Side-chain swaps in a nanobody against a CGGC domain protein

The target is a CGGC domain protein from Eubacteriales: MEKEIKKIAILHCKKSGRVCTGAACFRAFYDRKKSFEQYEGQPVELSAYFDCNGCEADKLNDPGFTEKLERMKEEHVDRIHIGKCCLARCEQLNQMKEAMDRVGLSYVEGTH

The starting nanobody, numbered sequentially: EVQLVESGGGLVQAGGSLRLSCVASGIIDSFENLAWYRQPPGNERDWVATIYLGEEDYADSVKGRFTVSRDNAKNTLYLQMNSLEPEDTATYYCWDVDEDIWGQGTLVTVSS

Modelled complex:
């Protein structure tokens, strides 16, 4: 790790949120498992758990999604972990990554 | 430990059909959240279709032509591909989301 990470957030799929509570993501974070292993022994804050606003809008032209990203940048979130639910079922994964690049937010794929 | 093996790929004429299979072997706790991805020659891996939390999702480019399904008794995931187009040419991979394992891939070539 070349940069000290102090705050992170988790992006999850809105469709999955109808039945998913996020428990596996939080457990993996607290246990420093999988994508969170890089934080072992570090005082990293999980400061946000947010959804993609759904599939209806192009994520590069979704003002609400952009606003969420801008707010996280203003709050000094260092890295977004893209949930496995997004990796598994989101056609706009690359657009969401591009939106994060445009705001200057770092991201990694995966959670638990 | 689960291993995934794809099969059913091959050469087919445009307008044709193929059925891909992905068989899980070993001890299986969660053959439930499953995805198909494809990698066109010289390009990045693209999402194709998913069974996730009991729901089927499809990329727009394959909706109406491809059908994902599974047979729990055989621990097998299927992808029925109809009305194939040259743009469908790719190596197709299955992914067990919960186990975070990928198959080796099966090549589909669609000639014009």

Every structure and change in binding described here is computed, not measured.

1. Leu53Met + Asp100Ile is predicted to be unfavorable for binding. In the parent, the best design so far, Leu53 of CDR2 rests on target Ser16 and Val19, while Asp100 of CDR3 only grazes target Lys84. The variant cannot be placed reliably. Flexible methionine may fit that small patch less well, but the two effects cannot be separated.

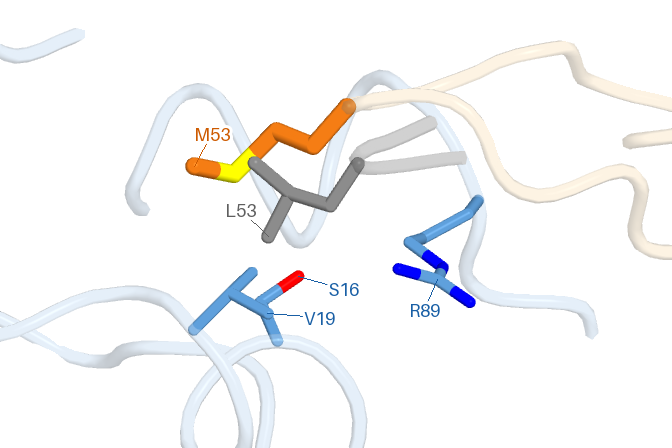
Leu53Met beside target Ser16, Val19 and Arg89, with the old side chain gray, the new one orange and target residues blue. Throughout, dashed lines are the polar contacts of just the one model drawn; the text counts only contacts that most of the models share.

2. With Asp29Glu + Ser30Thr in place, the model suggests about the same binding. Neither CDR1 position holds a steady contact before or after, which probably explains the tolerance. Framework Trp47 loses its contact with target Cys90 at no evident cost, and the parent stays.

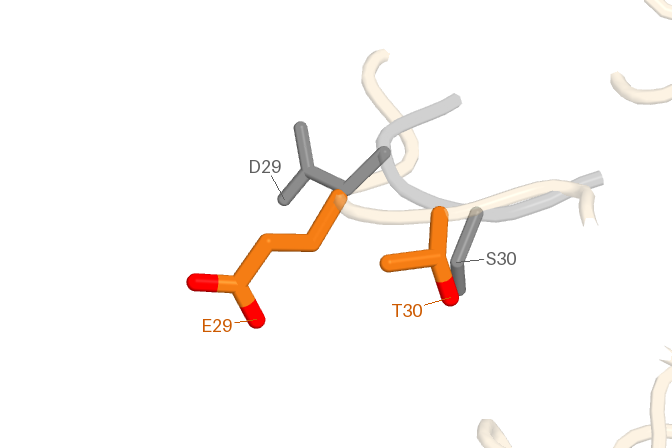
Asp29Glu + Ser30Thr, with no target residue close enough to draw.

3. With Thr50Trp + Val97Gly, predicted binding deteriorates sharply. Thr50 in CDR2 hydrogen-bonds to the backbone of target Ala88 and packs against Ala88 and Arg89. Val97 in CDR3 covers target Lys84 and Ala88, and its backbone hydrogen-bonds to Lys84. No dependable pose emerges; tryptophan may crowd one side of Ala88 while glycine uncovers the other.

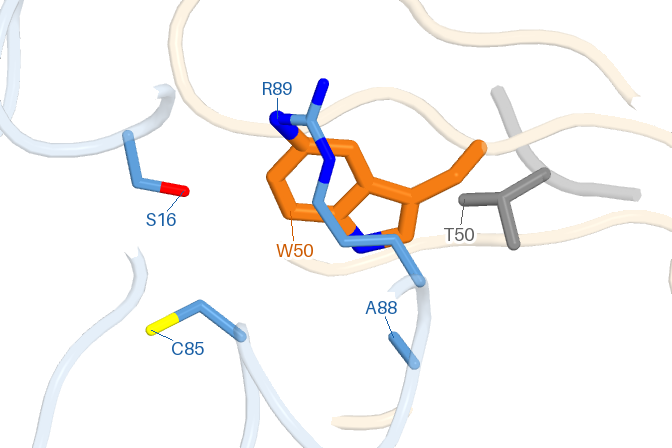
Thr50Trp near target Ser16, Cys85, Ala88 and Arg89.

4. Glu99Asn + Asp100Asn is predicted to leave binding essentially unchanged, so the parent stays. Position 99 has no steady partner either way, and position 100 gives up only a glancing touch on target Lys84. Trp47 and Asp60 lose packing against target Cys90 and Glu91, respectively. These two CDR3 charges seem to contribute little in this parent.

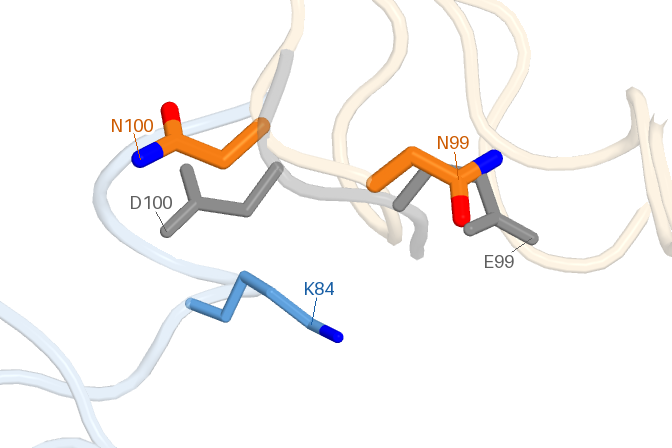
Glu99Asn + Asp100Asn near target Lys84.

5. The computed verdict on Leu53Tyr + Asp57Gly is detrimental. Asp57 in CDR2 forms salt bridges with target Lys15 and Arg89, which glycine cannot replace, and tyrosine brings a larger ring to the Ser16 and Val19 patch. The pose becomes uncertain, and either swap could be responsible.

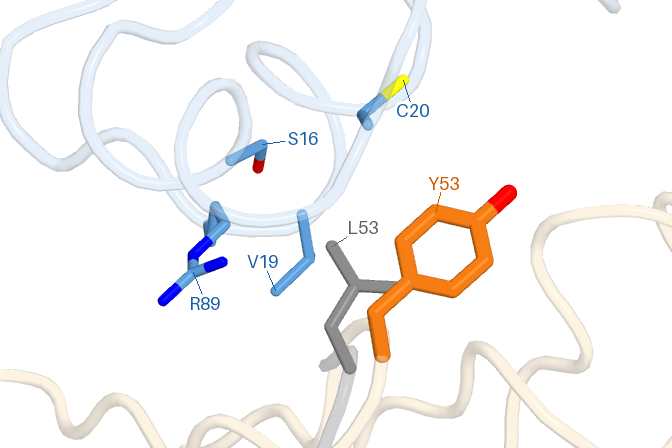
Leu53Tyr near target Ser16, Val19, Cys20 and Arg89.

6. The predicted affinity of Glu56Pro + Glu99Asn comes out behind the parent's. Neither glutamate has a steady target contact and the variant has no reliable pose, so contacts offer no explanation. Since Glu99Asn was tolerated in design 4, I suspect proline, which could distort the CDR2 backbone between the salt-bridging Glu55 and Asp57.

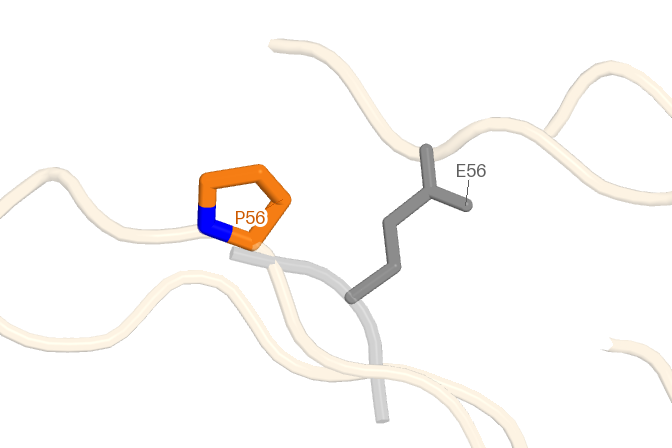
Glu56Pro, with no target residue within drawing range.

7. For Ala35Arg + Tyr52Val, the prediction is strongly unfavorable. Ala35 in CDR1 just reaches target Ala88, and Tyr52 in CDR2 lies across target Cys85, Ala88 and Arg89. The model finds no convincing placement. Valine probably cannot cover the ring's footprint, and arginine may be too long for alanine's space.

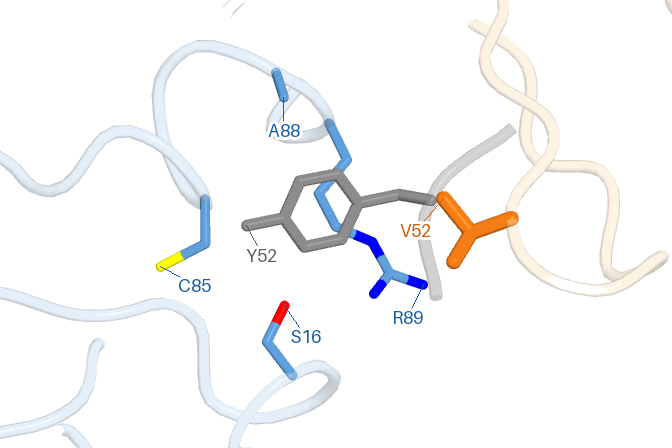
Tyr52Val, laid onto the parent's pose, with target Ser16, Cys85, Ala88 and Arg89.

8. With Asp98Tyr + Asp100Glu, the binder is expected to bind less well. Both CDR3 aspartates merely brush target Lys84, and the variant's pose is unresolved. Such light contacts do not explain the loss, though added bulk in the loop is a possibility.

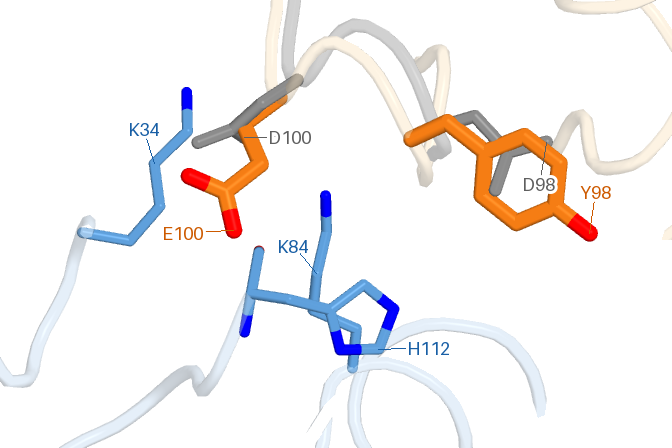
Asp98Tyr + Asp100Glu, laid onto the parent's pose, with target Lys34, Lys84 and His112.

9. With Tyr52Ile + Glu55Gln, modelled binding falls far below the parent's. This removes the ring over target Cys85, Ala88 and Arg89, along with the charge that pairs Glu55 with target Arg18 and Arg89. No trustworthy pose remains. As in design 7, a branched aliphatic residue may be a poor stand-in for the ring, although the lost charge could also matter.

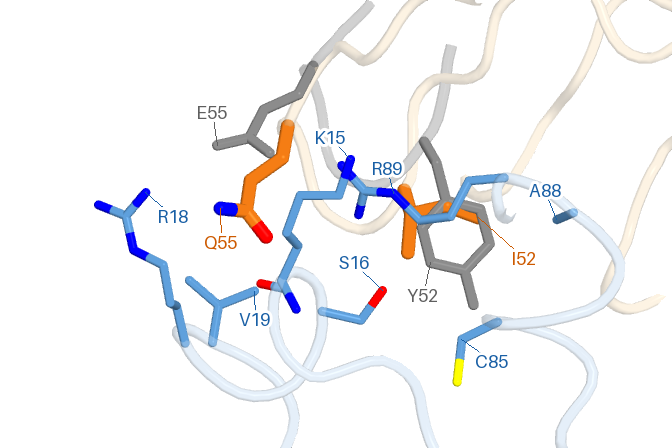
Tyr52Ile + Glu55Gln near target Arg18, Cys85, Ala88 and Arg89.

10. Asp57Glu + Ala59Ser is predicted to weaken binding. Ala59 in CDR2 makes only slight contact with target Glu91, and position 57 keeps its charge, yet the variant does not settle into a clear pose. The salt bridges to target Lys15 and Arg89 may depend on aspartate's shorter reach.

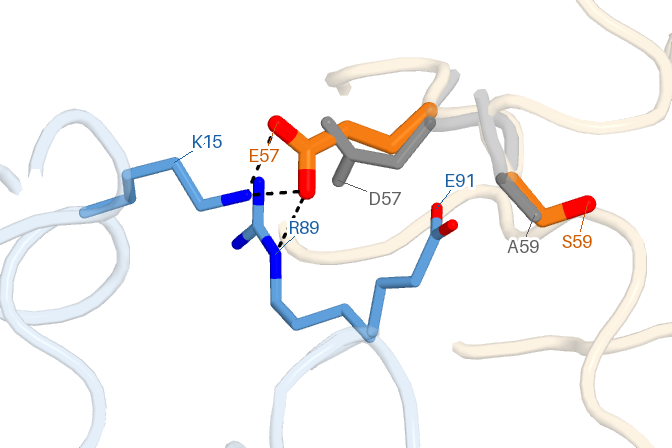
Asp57Glu + Ala59Ser with target Lys15, Arg89 and Glu91.

11. Tyr52Phe + Glu55Tyr is computed to be detrimental. Phenylalanine keeps a ring at 52, but tyrosine at 55 cannot form salt bridges with target Arg18 and Arg89, and the pose is again uncertain. The drop is smaller than in designs 7 and 9, consistent with the ring mattering, though the accompanying swaps differ.

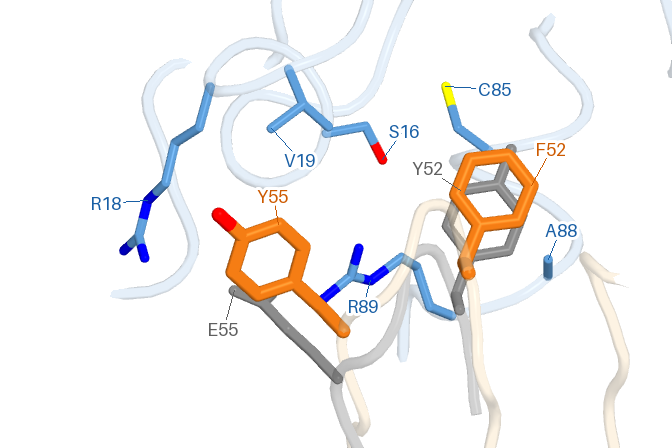
Tyr52Phe + Glu55Tyr near target Arg18, Cys85, Ala88 and Arg89.

12. Thr50Asp + Glu55Arg trails the parent in predicted affinity. There is no reliable pose to inspect, but both swaps look costly. Aspartate puts a charge where threonine meets the backbone of target Ala88, and arginine would face target Arg18 and Arg89 with the same positive charge.

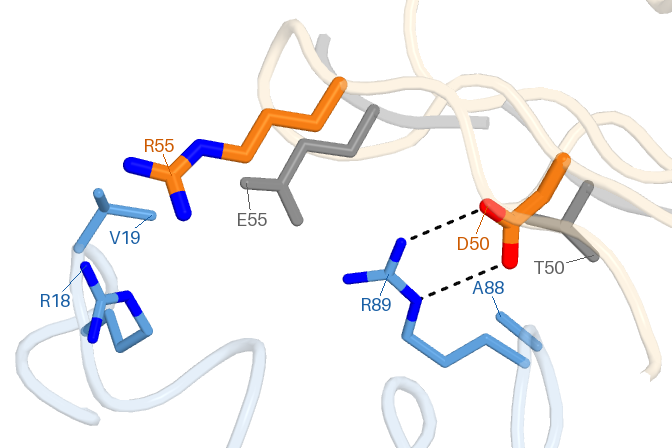
Thr50Asp + Glu55Arg with target Arg18, Val19, Ala88 and Arg89.

13. For Trp95Arg + Asp98Arg, both in CDR3, the prediction is strongly favorable, and this becomes the parent. Trp95 lay against target Leu87 and Ala88; Arg95 instead forms a salt bridge with target Glu109. Position 98 goes from grazing target Lys84 to packing against His112 and hydrogen-bonding to its backbone, albeit near the like-charged Lys34. Elsewhere, Asn33 gains a hydrogen bond to target Lys84, and framework Glu44 and the Arg45 backbone gain hydrogen bonds to target Asn94. Thr50 loses its hydrogen bond, Leu53 leaves target Val19, and Asp60 stops packing against target Glu91. The new salt bridge is an attractive explanation, but the whole interface adjusts and neither swap is tested alone.

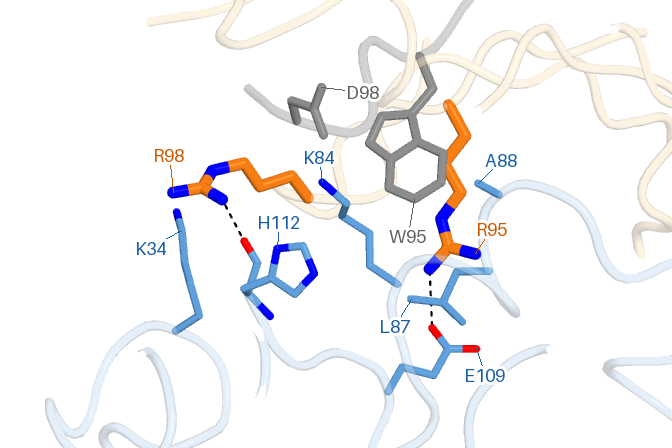
Trp95Arg + Asp98Arg with target Lys34, Leu87, Ala88, Glu109 and His112.

14. With Asn33Asp + Asp100Ile, the binder is expected to bind better, and both swaps carry forward. In CDR1, the hydrogen bond from position 33 to target Lys84 becomes a salt bridge with added packing. Asp100, which in this parent sits near the like-charged target Glu109, gives way to an isoleucine resting on target Gly110. Framework Tyr37 also picks up target Leu93. Both swaps plausibly improve the charge match. Asp100Ile also appeared in design 1, so either Leu53Met caused that loss or isoleucine needs the new surroundings.

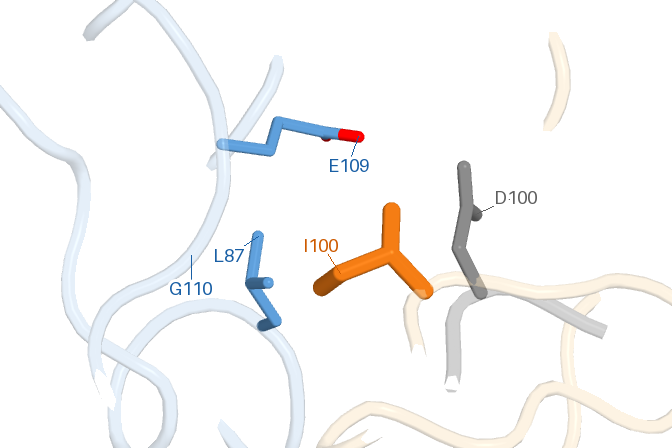
Asp100Ile with target Leu87, Glu109 and Gly110.

15. With Ala59Ser + Arg98Gly, predicted binding improves, giving a new parent. Position 59 packs against target Glu91 both before and after. Arg98, by now pressed against the positive target Lys34, becomes a glycine that only skims Lys34, Lys84 and His112. Relief of repulsion is the likelier cause, though serine may contribute. In hindsight, this points toward Arg95 in design 13 and toward Asp57Glu in design 10.

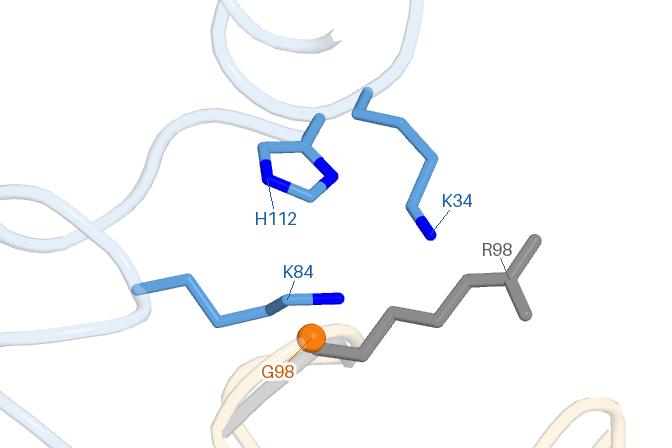
Arg98Gly with target Lys34, Lys84 and His112.

16. Tyr52Asn + Leu53Phe is predicted to weaken binding greatly. Tyr52 now spans target Lys84, Cys85, Ala88 and Arg89, while Leu53 touches Ser16. The variant cannot be placed with confidence. Phenylalanine may crowd its site, but every design with a non-aromatic residue at 52 shows a large predicted loss.

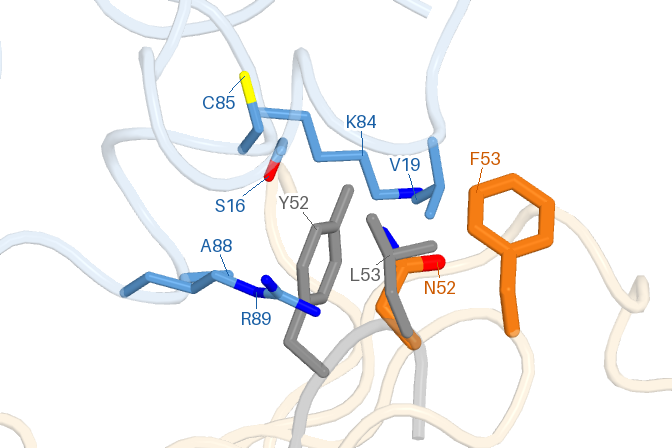
Tyr52Asn + Leu53Phe near target Ser16, Lys84, Cys85, Ala88 and Arg89.

The best overall is design 15, which carries Asn33Asp + Ala59Ser + Trp95Arg + Asp98Gly + Asp100Ile relative to the start. It has a confidently modelled interface and is predicted to bind far better than the starting nanobody.

Final sequence: EVQLVESGGGLVQAGGSLRLSCVASGIIDSFEDLAWYRQPPGNERDWVATIYLGEEDYSDSVKGRFTVSRDNAKNTLYLQMNSLEPEDTATYYCRDVGEIIWGQGTLVTVSS

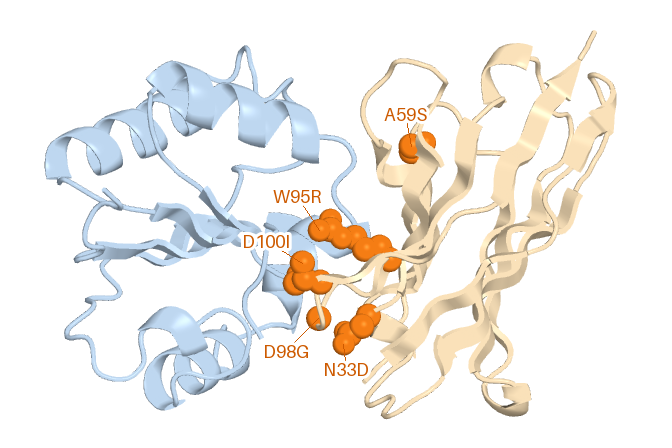
The final complex, with the target pale blue, the binder pale orange and side chains that differ from the start as orange spheres.

The predictions favor a binder that fits closely around target Lys84 through Glu91. An aromatic ring at 52 covers this stretch, with compact Ala35, Thr50 and Val97 around target Ala88. Framework Tyr37 and Trp47 hydrogen-bond to the backbone of target Leu87 and Ala88, and Arg45 and Asp46 to target Asn94, though these positions were never varied.

Around that core, the predictions favor complementary charges: Asp33 for target Lys84, Glu55 for Arg89, Asp57 for Lys15 and Arg89, Glu99 for Lys34, and Arg95 for Glu109. Glycine at 98 and isoleucine at 100 avoid like-charge neighbors in the final pose. The models disfavor losing the ring at 52, removing the charge at 55, changing aspartate's reach or charge at 57, replacing Leu53 or Thr50, and putting proline at 56. Because every swap came paired with another, these preferences for individual positions remain inferences.